The target was the core domain of bacterial ClpS, an adaptor protein that delivers substrates to the ClpAP protease. Its binding site was a largely helical surface, and the binder was a nanobody of 122 residues.

Target sequence: MNAIGIPELLERSAHQTQGAGRHRVVIHNNDTTSYEDVIMILIAATGCDTQEAVIETWEAHTFGQANVHFADVSECEDVALVISSIGVRTEVLPEWND

Starting nanobody: QVQLQESGGGLVQAGGSLRLSCAVSGSIFSKLNLGWYRQAPGKQREFVASITSAGRTFYRDSVKGRFTISRDNAKNTVYLQMNSLKPEDTAVYYCNAWPLDMRDGIELYEYWGQGTQVTVSS

This is the structural model for those sequences.
Amino acid sequence: MNAIGIPELLERSAHQTQGAGRHRVVIHNNDTTSYEDVIMILIAATGCDTQEAVIETWEAHTFGQANVHFADVSECEDVALVISSIGVRTEVLPEWND
Amino acid sequence: QVQLQESGGGLVQAGGSLRLSCAVSGSIFSKLNLGWYRQAPGKQREFVASITSAGRTFYRDSVKGRFTISRDNAKNTVYLQMNSLKPEDTAVYYCNAWPLDMRDGIELYEYWGQGTQVTVSS
């Protein structure tokens, strides 16, 4: 049986679309941390450029949360610790299609 | 018309110190967020340190405790004091400035200097 069944196909497709990482770091909007501080901590924690950090900060402000990093769980936990050090609520979550 | 001019680079032995300066003109300096980045040959430009318009500072882990960013609003100048220099700190250092204006969505007006070479010999 070399044909891919529907459940196996969905599982395989999920792995292909998530090829960069298995976990994500999510930041949540808050009213007490300035946008500049959030932008700066994202750069320091993830190594992204300023434009990416601005977009992620705007997403958190506009939609309530933003994905800011994708990696294995250990790296995501390290990143989340750095981000949360300035009071930004931060979570490490598995990607849905894992 | 924002202009950034770095100075203070040079050759220094490991363990030594340098102070980089970046003079900024053409904008209201007190409203700028400022930073230092560096780029070694064949590598991507990387974050070193930053200071917000409110004066809060952030550092790359590898430079914490050795480098200090500061700003002097009266002189329109941002500084990077680099102590305990290591050969891996060798790079061109760039000053960077941006005002944040979230009222226009995600528009970014980011300005860069031309860079100053720092070489740390072993």

Residues are numbered sequentially along each chain, not by an antibody scheme. All structures and effects on binding came from computational prediction, and none was measured.

The site combined a nonpolar patch (Ile39, Met40, Ile41, Ile43, Ala44) with the acidic pair Glu36 and Asp37. Around these lay Tyr35, Thr50, Gln51, Val54, Trp58 and Ile86. The starting nanobody met the patch and the acids with residues from all three of its CDR loops and from its framework, while CDR3 also reached toward target Tyr35, Thr50 and Trp58. Every edit was made in the binder, and each mutant was compared with the parent, the best design at that point.

## Mutant 1: position 58

With phenylalanine 58 to tryptophan, the binder was predicted to perform far worse than the parent. In CDR2, Phe58 had rested against target Asp37, Met40, Ile41 and Ile86. Tryptophan lost Ile86, and the pose shifted: binder Asn33 and Thr52 left target Met40 as Phe47 reached it, and binder Arg56 left Ile86. The larger ring probably could not fit without displacing its neighbors.

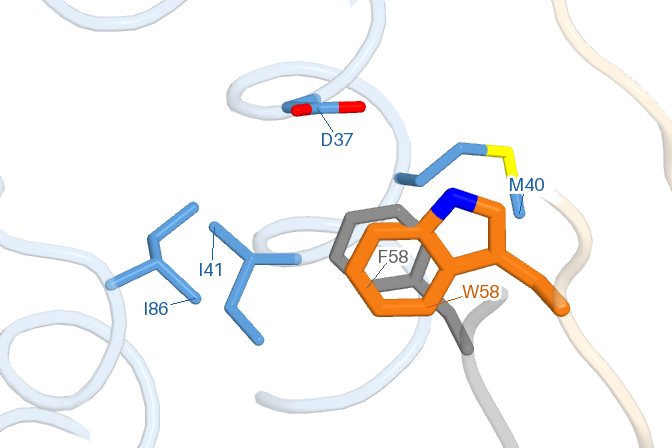
Phenylalanine 58 to tryptophan beside target Asp37, Met40, Ile41 and Ile86, with the old side chain gray, the new one orange and target residues blue. These views use one predicted model apiece and draw its polar contacts as dashes; the text counts only contacts that most of the models share.

## Mutant 2: position 110

Glutamate 110 to histidine was flagged as probably much looser in binding than the parent. Glu110, in CDR3, had lain against target Thr50 and formed a hydrogen bond with it. The mutant could not be placed with confidence, suggesting that an imidazole ring was a poor substitute for a flexible carboxylate.

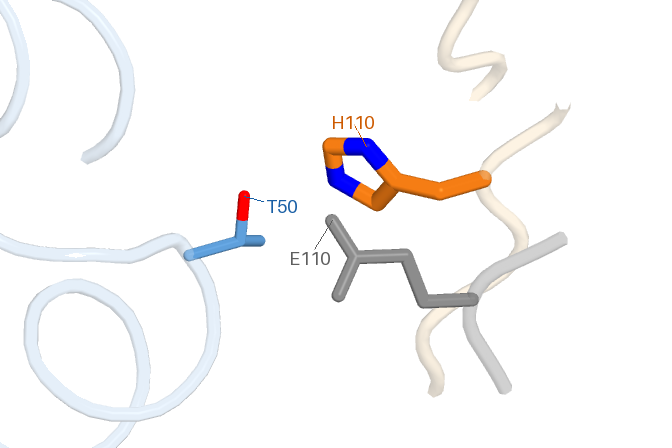
Glutamate 110 to histidine beside target Thr50.

## Mutant 3: positions 33, 58, 102 and 110

A mutant combining asparagine 33 to aspartate, phenylalanine 58 to methionine, methionine 102 to isoleucine and glutamate 110 to glycine was expected to bind much more weakly. No reliable complex emerged. The edits put a negative charge near target Glu36, removed the ring over Met40, reshaped a contact with Tyr35 and deleted the side chain that met Thr50. Their individual costs could not be separated.

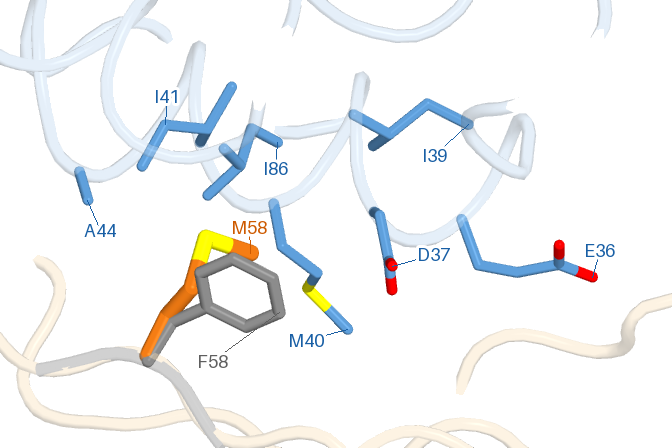
Phenylalanine 58 to methionine, laid onto the parent's pose, near target Asp37, Met40, Ile41 and Ile86.

## Mutant 4: position 107

Glutamate 107 to valine was judged a gain for predicted binding. Neither side chain made steady contact with the target, so the contacts did not explain the result. Removing a negative charge near an acidic target, or altering the shape of CDR3, may have helped. This mutant became the parent, and later comparisons used its slightly different contacts.

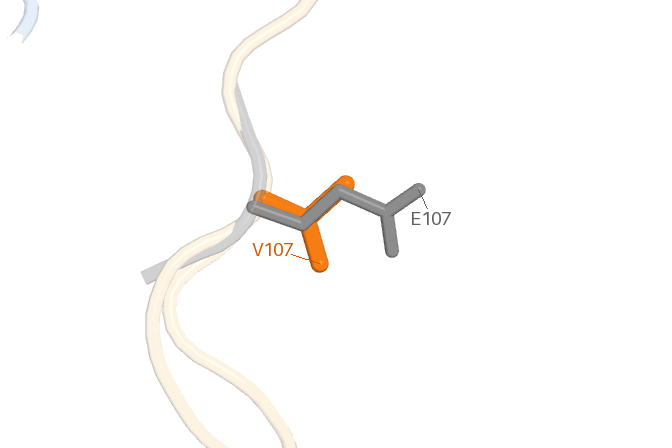
Glutamate 107 to valine, with no target residue close enough to be drawn.

## Mutant 5: positions 53, 58, 100 and 102

When serine 53 to asparagine, phenylalanine 58 to glutamate, leucine 100 to tyrosine and methionine 102 to isoleucine were introduced, predicted binding weakened greatly. The position of the binder became uncertain. In the parent, Ser53 had grazed target Glu36, Leu100 had leaned on it, and Met102 had met target Tyr35, Thr57 and Trp58. A carboxylate at binder position 58, beside target Asp37 and Met40, was a plausible liability, though it was not tested alone.

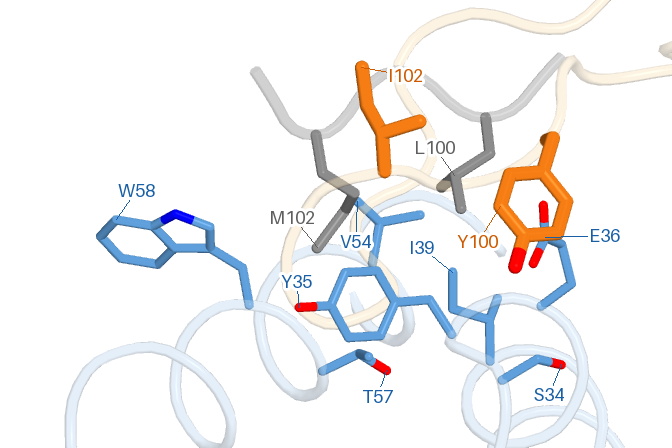
Methionine 102 to isoleucine and leucine 100 to tyrosine, laid onto the parent's pose, near target Tyr35, Glu36, Thr57 and Trp58.

## Mutant 6: position 50

Serine 50 to arginine was computed to be strongly unfavorable. The small Ser50 of CDR2 had sat directly against target Met40, and with arginine no dependable pose was found. A long, charged side chain probably had neither room nor a polar partner on this nonpolar patch.

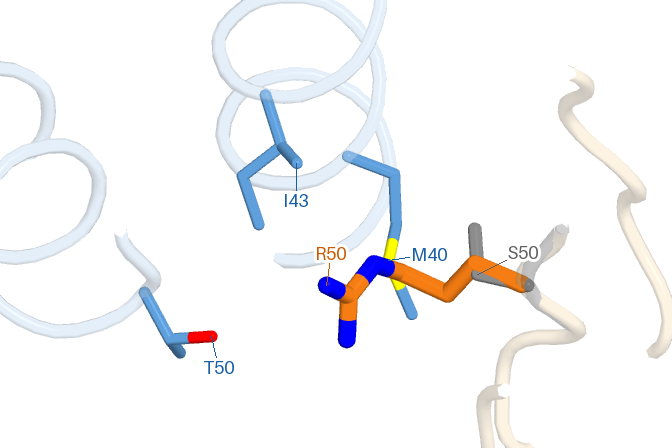
Serine 50 to arginine, laid onto the parent's pose, near target Met40, Ile43 and Thr50.

## Mutant 7: position 50

The serine 50 to lysine mutant performed far worse than the parent in the prediction. Lysine is slimmer than arginine, yet it too left the complex unresolved. Both results suggested that the space against target Met40 excluded long cations, without separating length from charge.

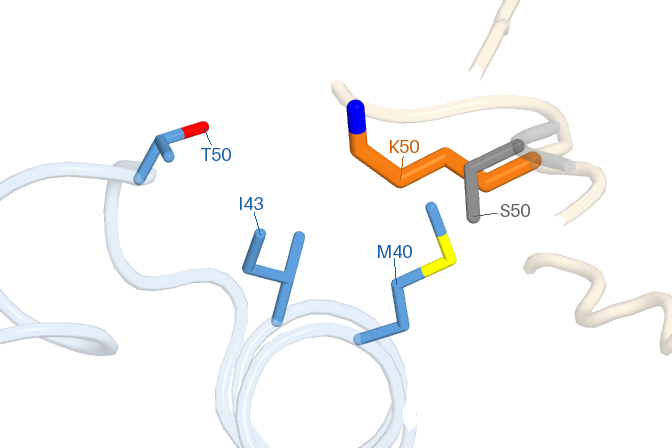
Serine 50 to lysine near target Met40, Ile43 and Thr50.

## Mutant 8: position 110

Glutamate 110 to leucine was marked as likely to bind far more loosely. Leucine kept similar bulk, but its side chain could not hydrogen bond to target Thr50, and no trustworthy pose resulted. Together with the histidine mutant, this pointed to a need for glutamate's particular reach and hydrogen-bonding geometry.

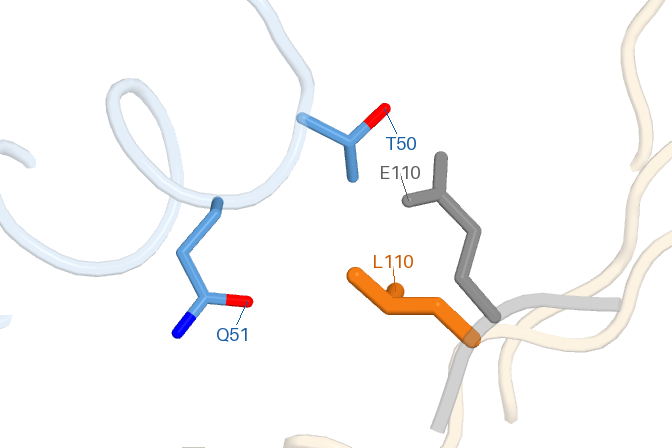
Glutamate 110 to leucine near target Thr50 and Gln51.

## Mutant 9: positions 34, 56, 58 and 105

Leucine 34 to phenylalanine, arginine 56 to histidine, phenylalanine 58 to isoleucine and glycine 105 to alanine together gave much weaker expected binding. The mutant could not be docked reliably. Leu34 and Gly105 had only brushed target Met40 and Trp58, respectively. Arg56 had formed a salt bridge with target Asp37, and Phe58 had covered the adjoining patch. The CDR2 edits disturbed more of the interface, but neither could be singled out.

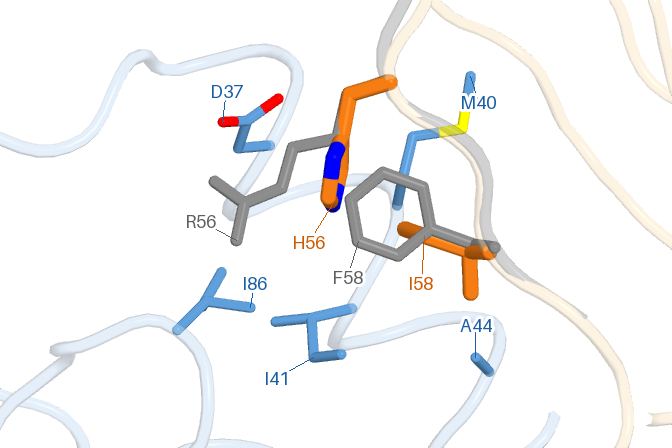
Phenylalanine 58 to isoleucine and arginine 56 to histidine, laid onto the parent's pose, near target Asp37, Met40, Ile41 and Ile86.

## Mutant 10: position 56

Arginine 56 to valine was read as a loss for predicted binding. Valine still touched target Asp37 but gave up the salt bridge and the contact with Ile86. Binder Leu108 gained a contact with target Val54, which did not compensate. The likely cost was leaving the target's carboxylate facing a side chain with no polar group.

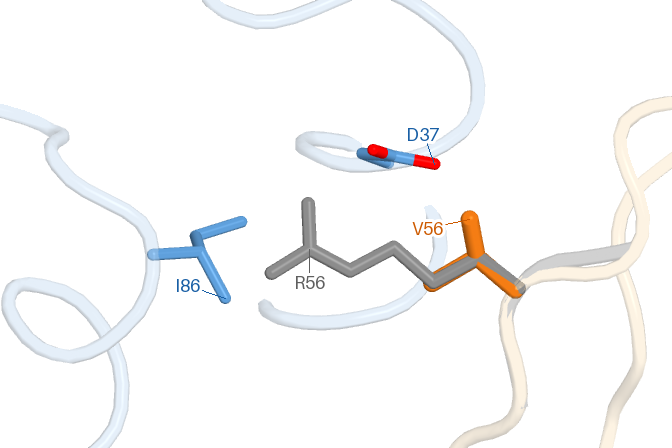
Arginine 56 to valine beside target Asp37 and Ile86.

## Mutant 11: position 108

When leucine 108 to alanine was introduced, predicted binding stayed about the same. Leu108, in CDR3, had lain against target Thr50 and Gln51, whereas alanine made no lasting contact. Leucine's contact with these polar residues apparently contributed little. The edit was not kept.

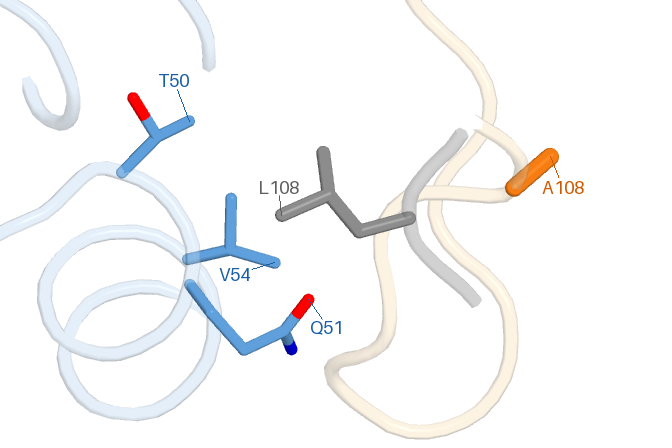
Leucine 108 to alanine near target Thr50, Gln51 and Val54.

## Mutant 12: positions 51, 52, 56 and 106

The combination of isoleucine 51 to valine, threonine 52 to isoleucine, arginine 56 to tyrosine and isoleucine 106 to glycine was predicted to be highly unfavorable. No settled complex was obtained. Ile51 had been marginal to the interface, but the other edits removed a hydroxyl beside target Glu36 and Met40, the positive charge facing Asp37 and a side chain resting on Trp58. Any of these could have contributed.

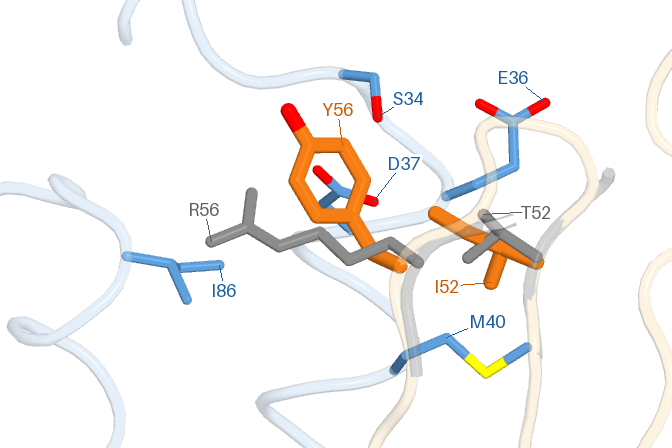
Threonine 52 to isoleucine and arginine 56 to tyrosine, laid onto the parent's pose, near target Glu36, Asp37, Met40 and Ile86.

## Mutant 13: positions 34, 53, 58 and 108

With leucine 34 to phenylalanine, serine 53 to threonine, phenylalanine 58 to threonine and leucine 108 to isoleucine, the modelled binder performed far worse than the parent. Thr53 gained a hydrogen bond to target Glu36, and Phe34 stayed at the fringe of Met40. However, Thr58 only skimmed target Met40, Ile41 and Ala44, Ile108 had no steady contact, and binder Arg56 lost target Ile86. Thinner coverage of the nonpolar patch may have outweighed the new bond, though no edit was isolated.

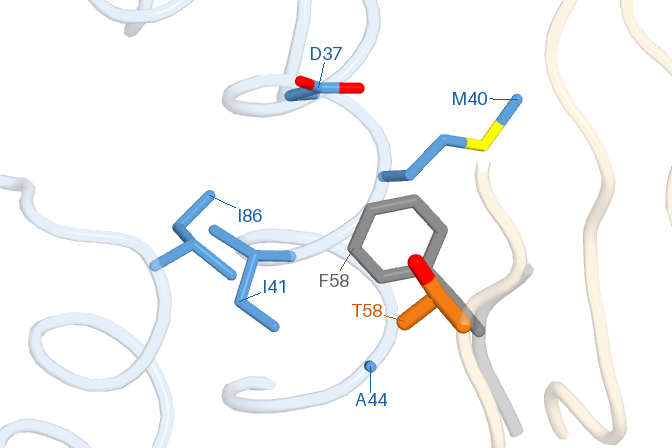
Phenylalanine 58 to threonine near target Asp37, Met40, Ile41, Ala44 and Ile86.

## Mutant 14: position 98

Tryptophan 98 to valine was flagged as probably indistinguishable from the parent in binding. Trp98, in CDR3, had spanned target Ile39, Met40 and Thr50. Valine retained only Thr50, and binder Thr52 also lost Met40. Meanwhile, the backbone of binder Leu100 formed a hydrogen bond to target Tyr35, and binder Val107 reached target Gln51. The loop's adjustment may have offset the missing ring. The parent was retained.

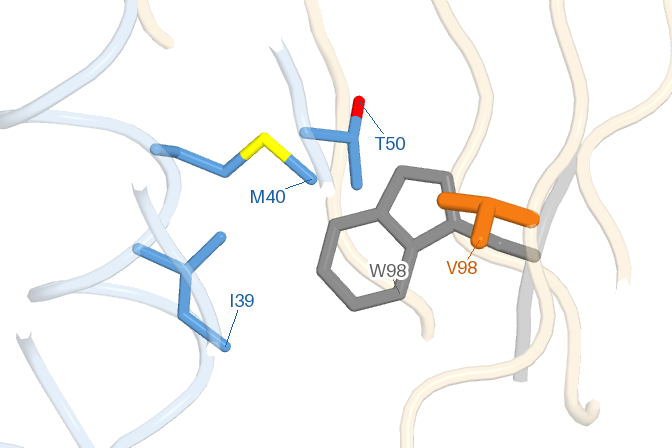
Tryptophan 98 to valine near target Ile39, Met40 and Thr50.

## Mutant 15: position 100

The leucine 100 to methionine mutant was expected to bind on par with the parent. Methionine kept the contact with target Glu36 and added Tyr35. The position seemed to accept either nonpolar side chain, with no clear reward for the extra contact, and leucine stayed.

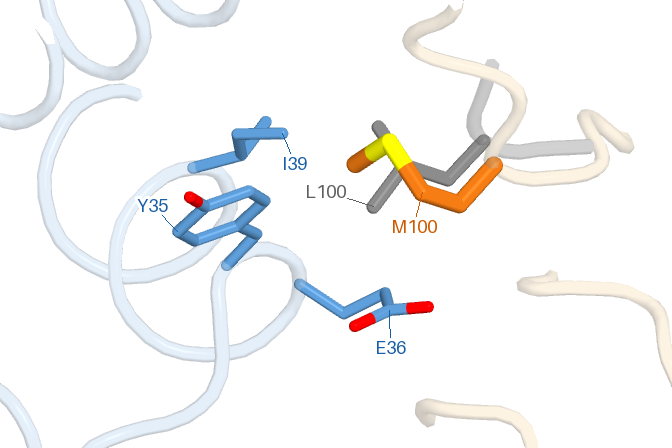
Leucine 100 to methionine near target Tyr35, Glu36 and Ile39.

## Mutant 16: position 52

Threonine 52 to aspartate amounted to a large loss in computed binding. Thr52, in CDR2, had rested against target Glu36 and Met40, and the mutant had no well-defined pose. Aspartate would have brought a negative charge close to target Glu36 and Asp37, so repulsion was a likely cause.

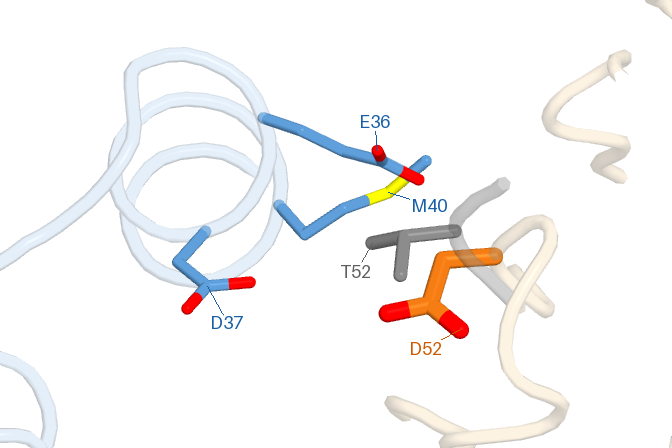
Threonine 52 to aspartate near target Glu36, Asp37 and Met40.

## Mutant 17: position 58

When phenylalanine 58 to tryptophan was introduced again, now alongside Val107, predicted binding weakened sharply. Tryptophan touched target Asp37, Met40 and Ile41 and also reached Ile86, but the binder shifted. Its Asn33 lost target Glu36 and Met40, and its Phe47 traded target Ala44 for Met40. As before, the bulkier ring appeared to fit only at the expense of surrounding contacts.

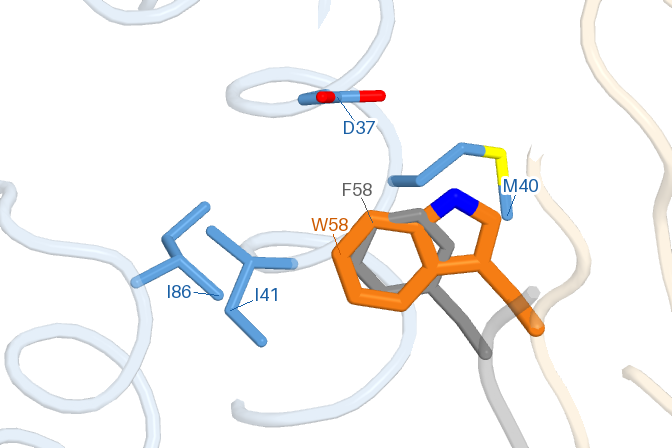
Phenylalanine 58 to tryptophan beside target Asp37, Met40, Ile41 and Ile86.

## Mutant 18: positions 56, 102, 103 and 106

Arginine 56 to serine, methionine 102 to arginine, arginine 103 to aspartate and isoleucine 106 to valine were together predicted to be favorable. Ser56 replaced the salt bridge to target Asp37 with a hydrogen bond, a polar interaction that valine had been unable to offer. Arg102 kept target Tyr35 but lost Thr57 and Trp58, and Val106 only grazed Val54 and Trp58. Position 103 remained out of steady contact, and binder Asn33 lost target Glu36. These thinner contacts did not explain the gain, and no single edit could be credited. The mutant became the parent.

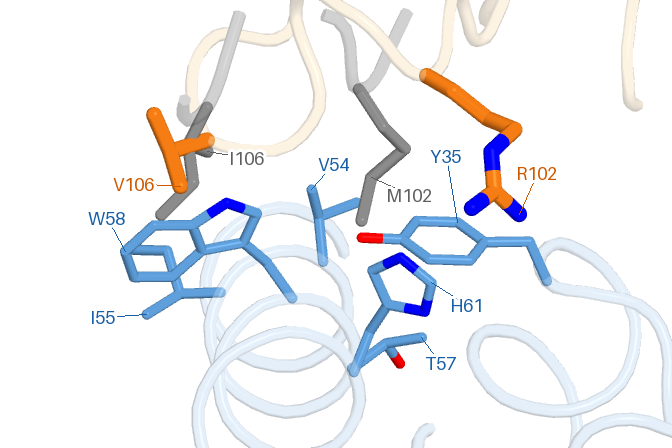
Methionine 102 to arginine and isoleucine 106 to valine near target Tyr35, Val54, Thr57 and Trp58.

## Mutant 19: position 99

The proline 99 to arginine mutant was predicted to perform better than the parent. Neither residue held a steady contact, but the interface rearranged. Binder Asn33 and Trp98 gained target Glu36, and Phe47 gained Met40, while Asn33 lost Met40 and Thr52 lost both. Releasing proline's backbone constraint, or adding positive charge near an acidic surface, may have helped indirectly. The edit was kept.

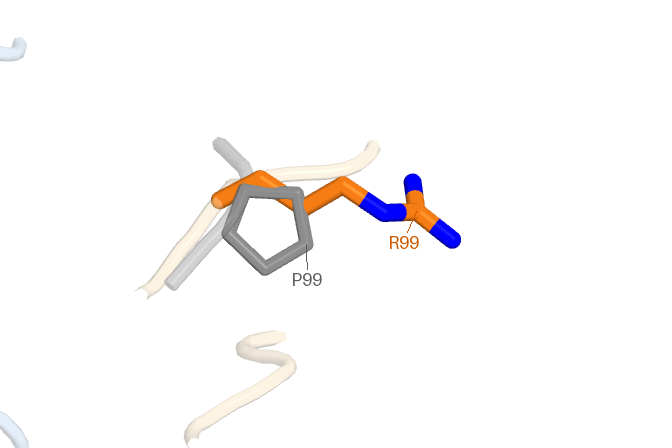
Proline 99 to arginine, with the parent laid onto the new pose and no target residue close enough to be drawn.

## The final design

The last mutant was the best overall, predicted to bind far better than the start and modelled with a confident interface. It carried Ser56, Arg99, Arg102, Asp103, Val106 and Val107.

Final nanobody: QVQLQESGGGLVQAGGSLRLSCAVSGSIFSKLNLGWYRQAPGKQREFVASITSAGSTFYRDSVKGRFTISRDNAKNTVYLQMNSLKPEDTAVYYCNAWRLDRDDGVVLYEYWGQGTQVTVSS

Its CDR3 also ran alongside the target's N-terminal segment, as a neighboring strand would. Backbone hydrogen bonds joined binder Val106, Leu108 and Glu110 to target Ile6, Ile4 and Asn2, respectively, while binder Tyr109 and Tyr111 rested on target Ala3 and Asn2. This pairing was absent at the start and could not be assigned to a particular edit.

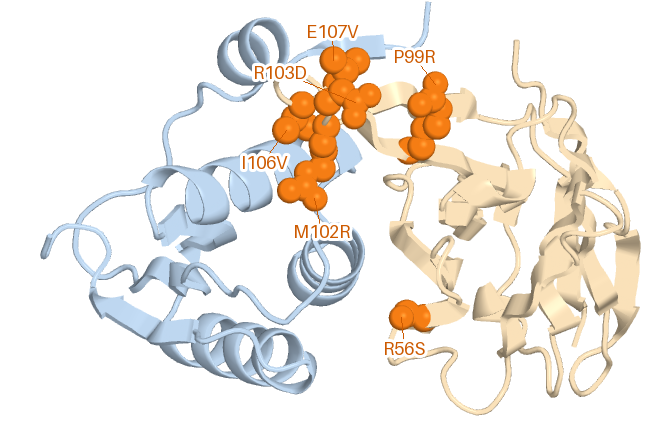
The final complex, with the target pale blue, the binder pale orange and side chains that differ from the start as orange spheres.

## What the target wanted

The predictions favored a close fit around target Met40, with phenylalanine at binder position 58, a small residue such as serine at 50 and framework Phe47 alongside. They also favored glutamate at 110 for target Thr50, and a hydrogen-bond donor at 56 for target Asp37, where arginine served and serine did so in combination with other edits.

Binder positions 98, 100 and 108 each tolerated another nonpolar side chain. Valine at 107 and arginine at 99 improved predicted binding without steady contacts of their own, making such CDR3 positions worth exploring. The predictions argued against tryptophan at 58, long cations at 50, aspartate at 52, valine at 56 and giving up Glu110.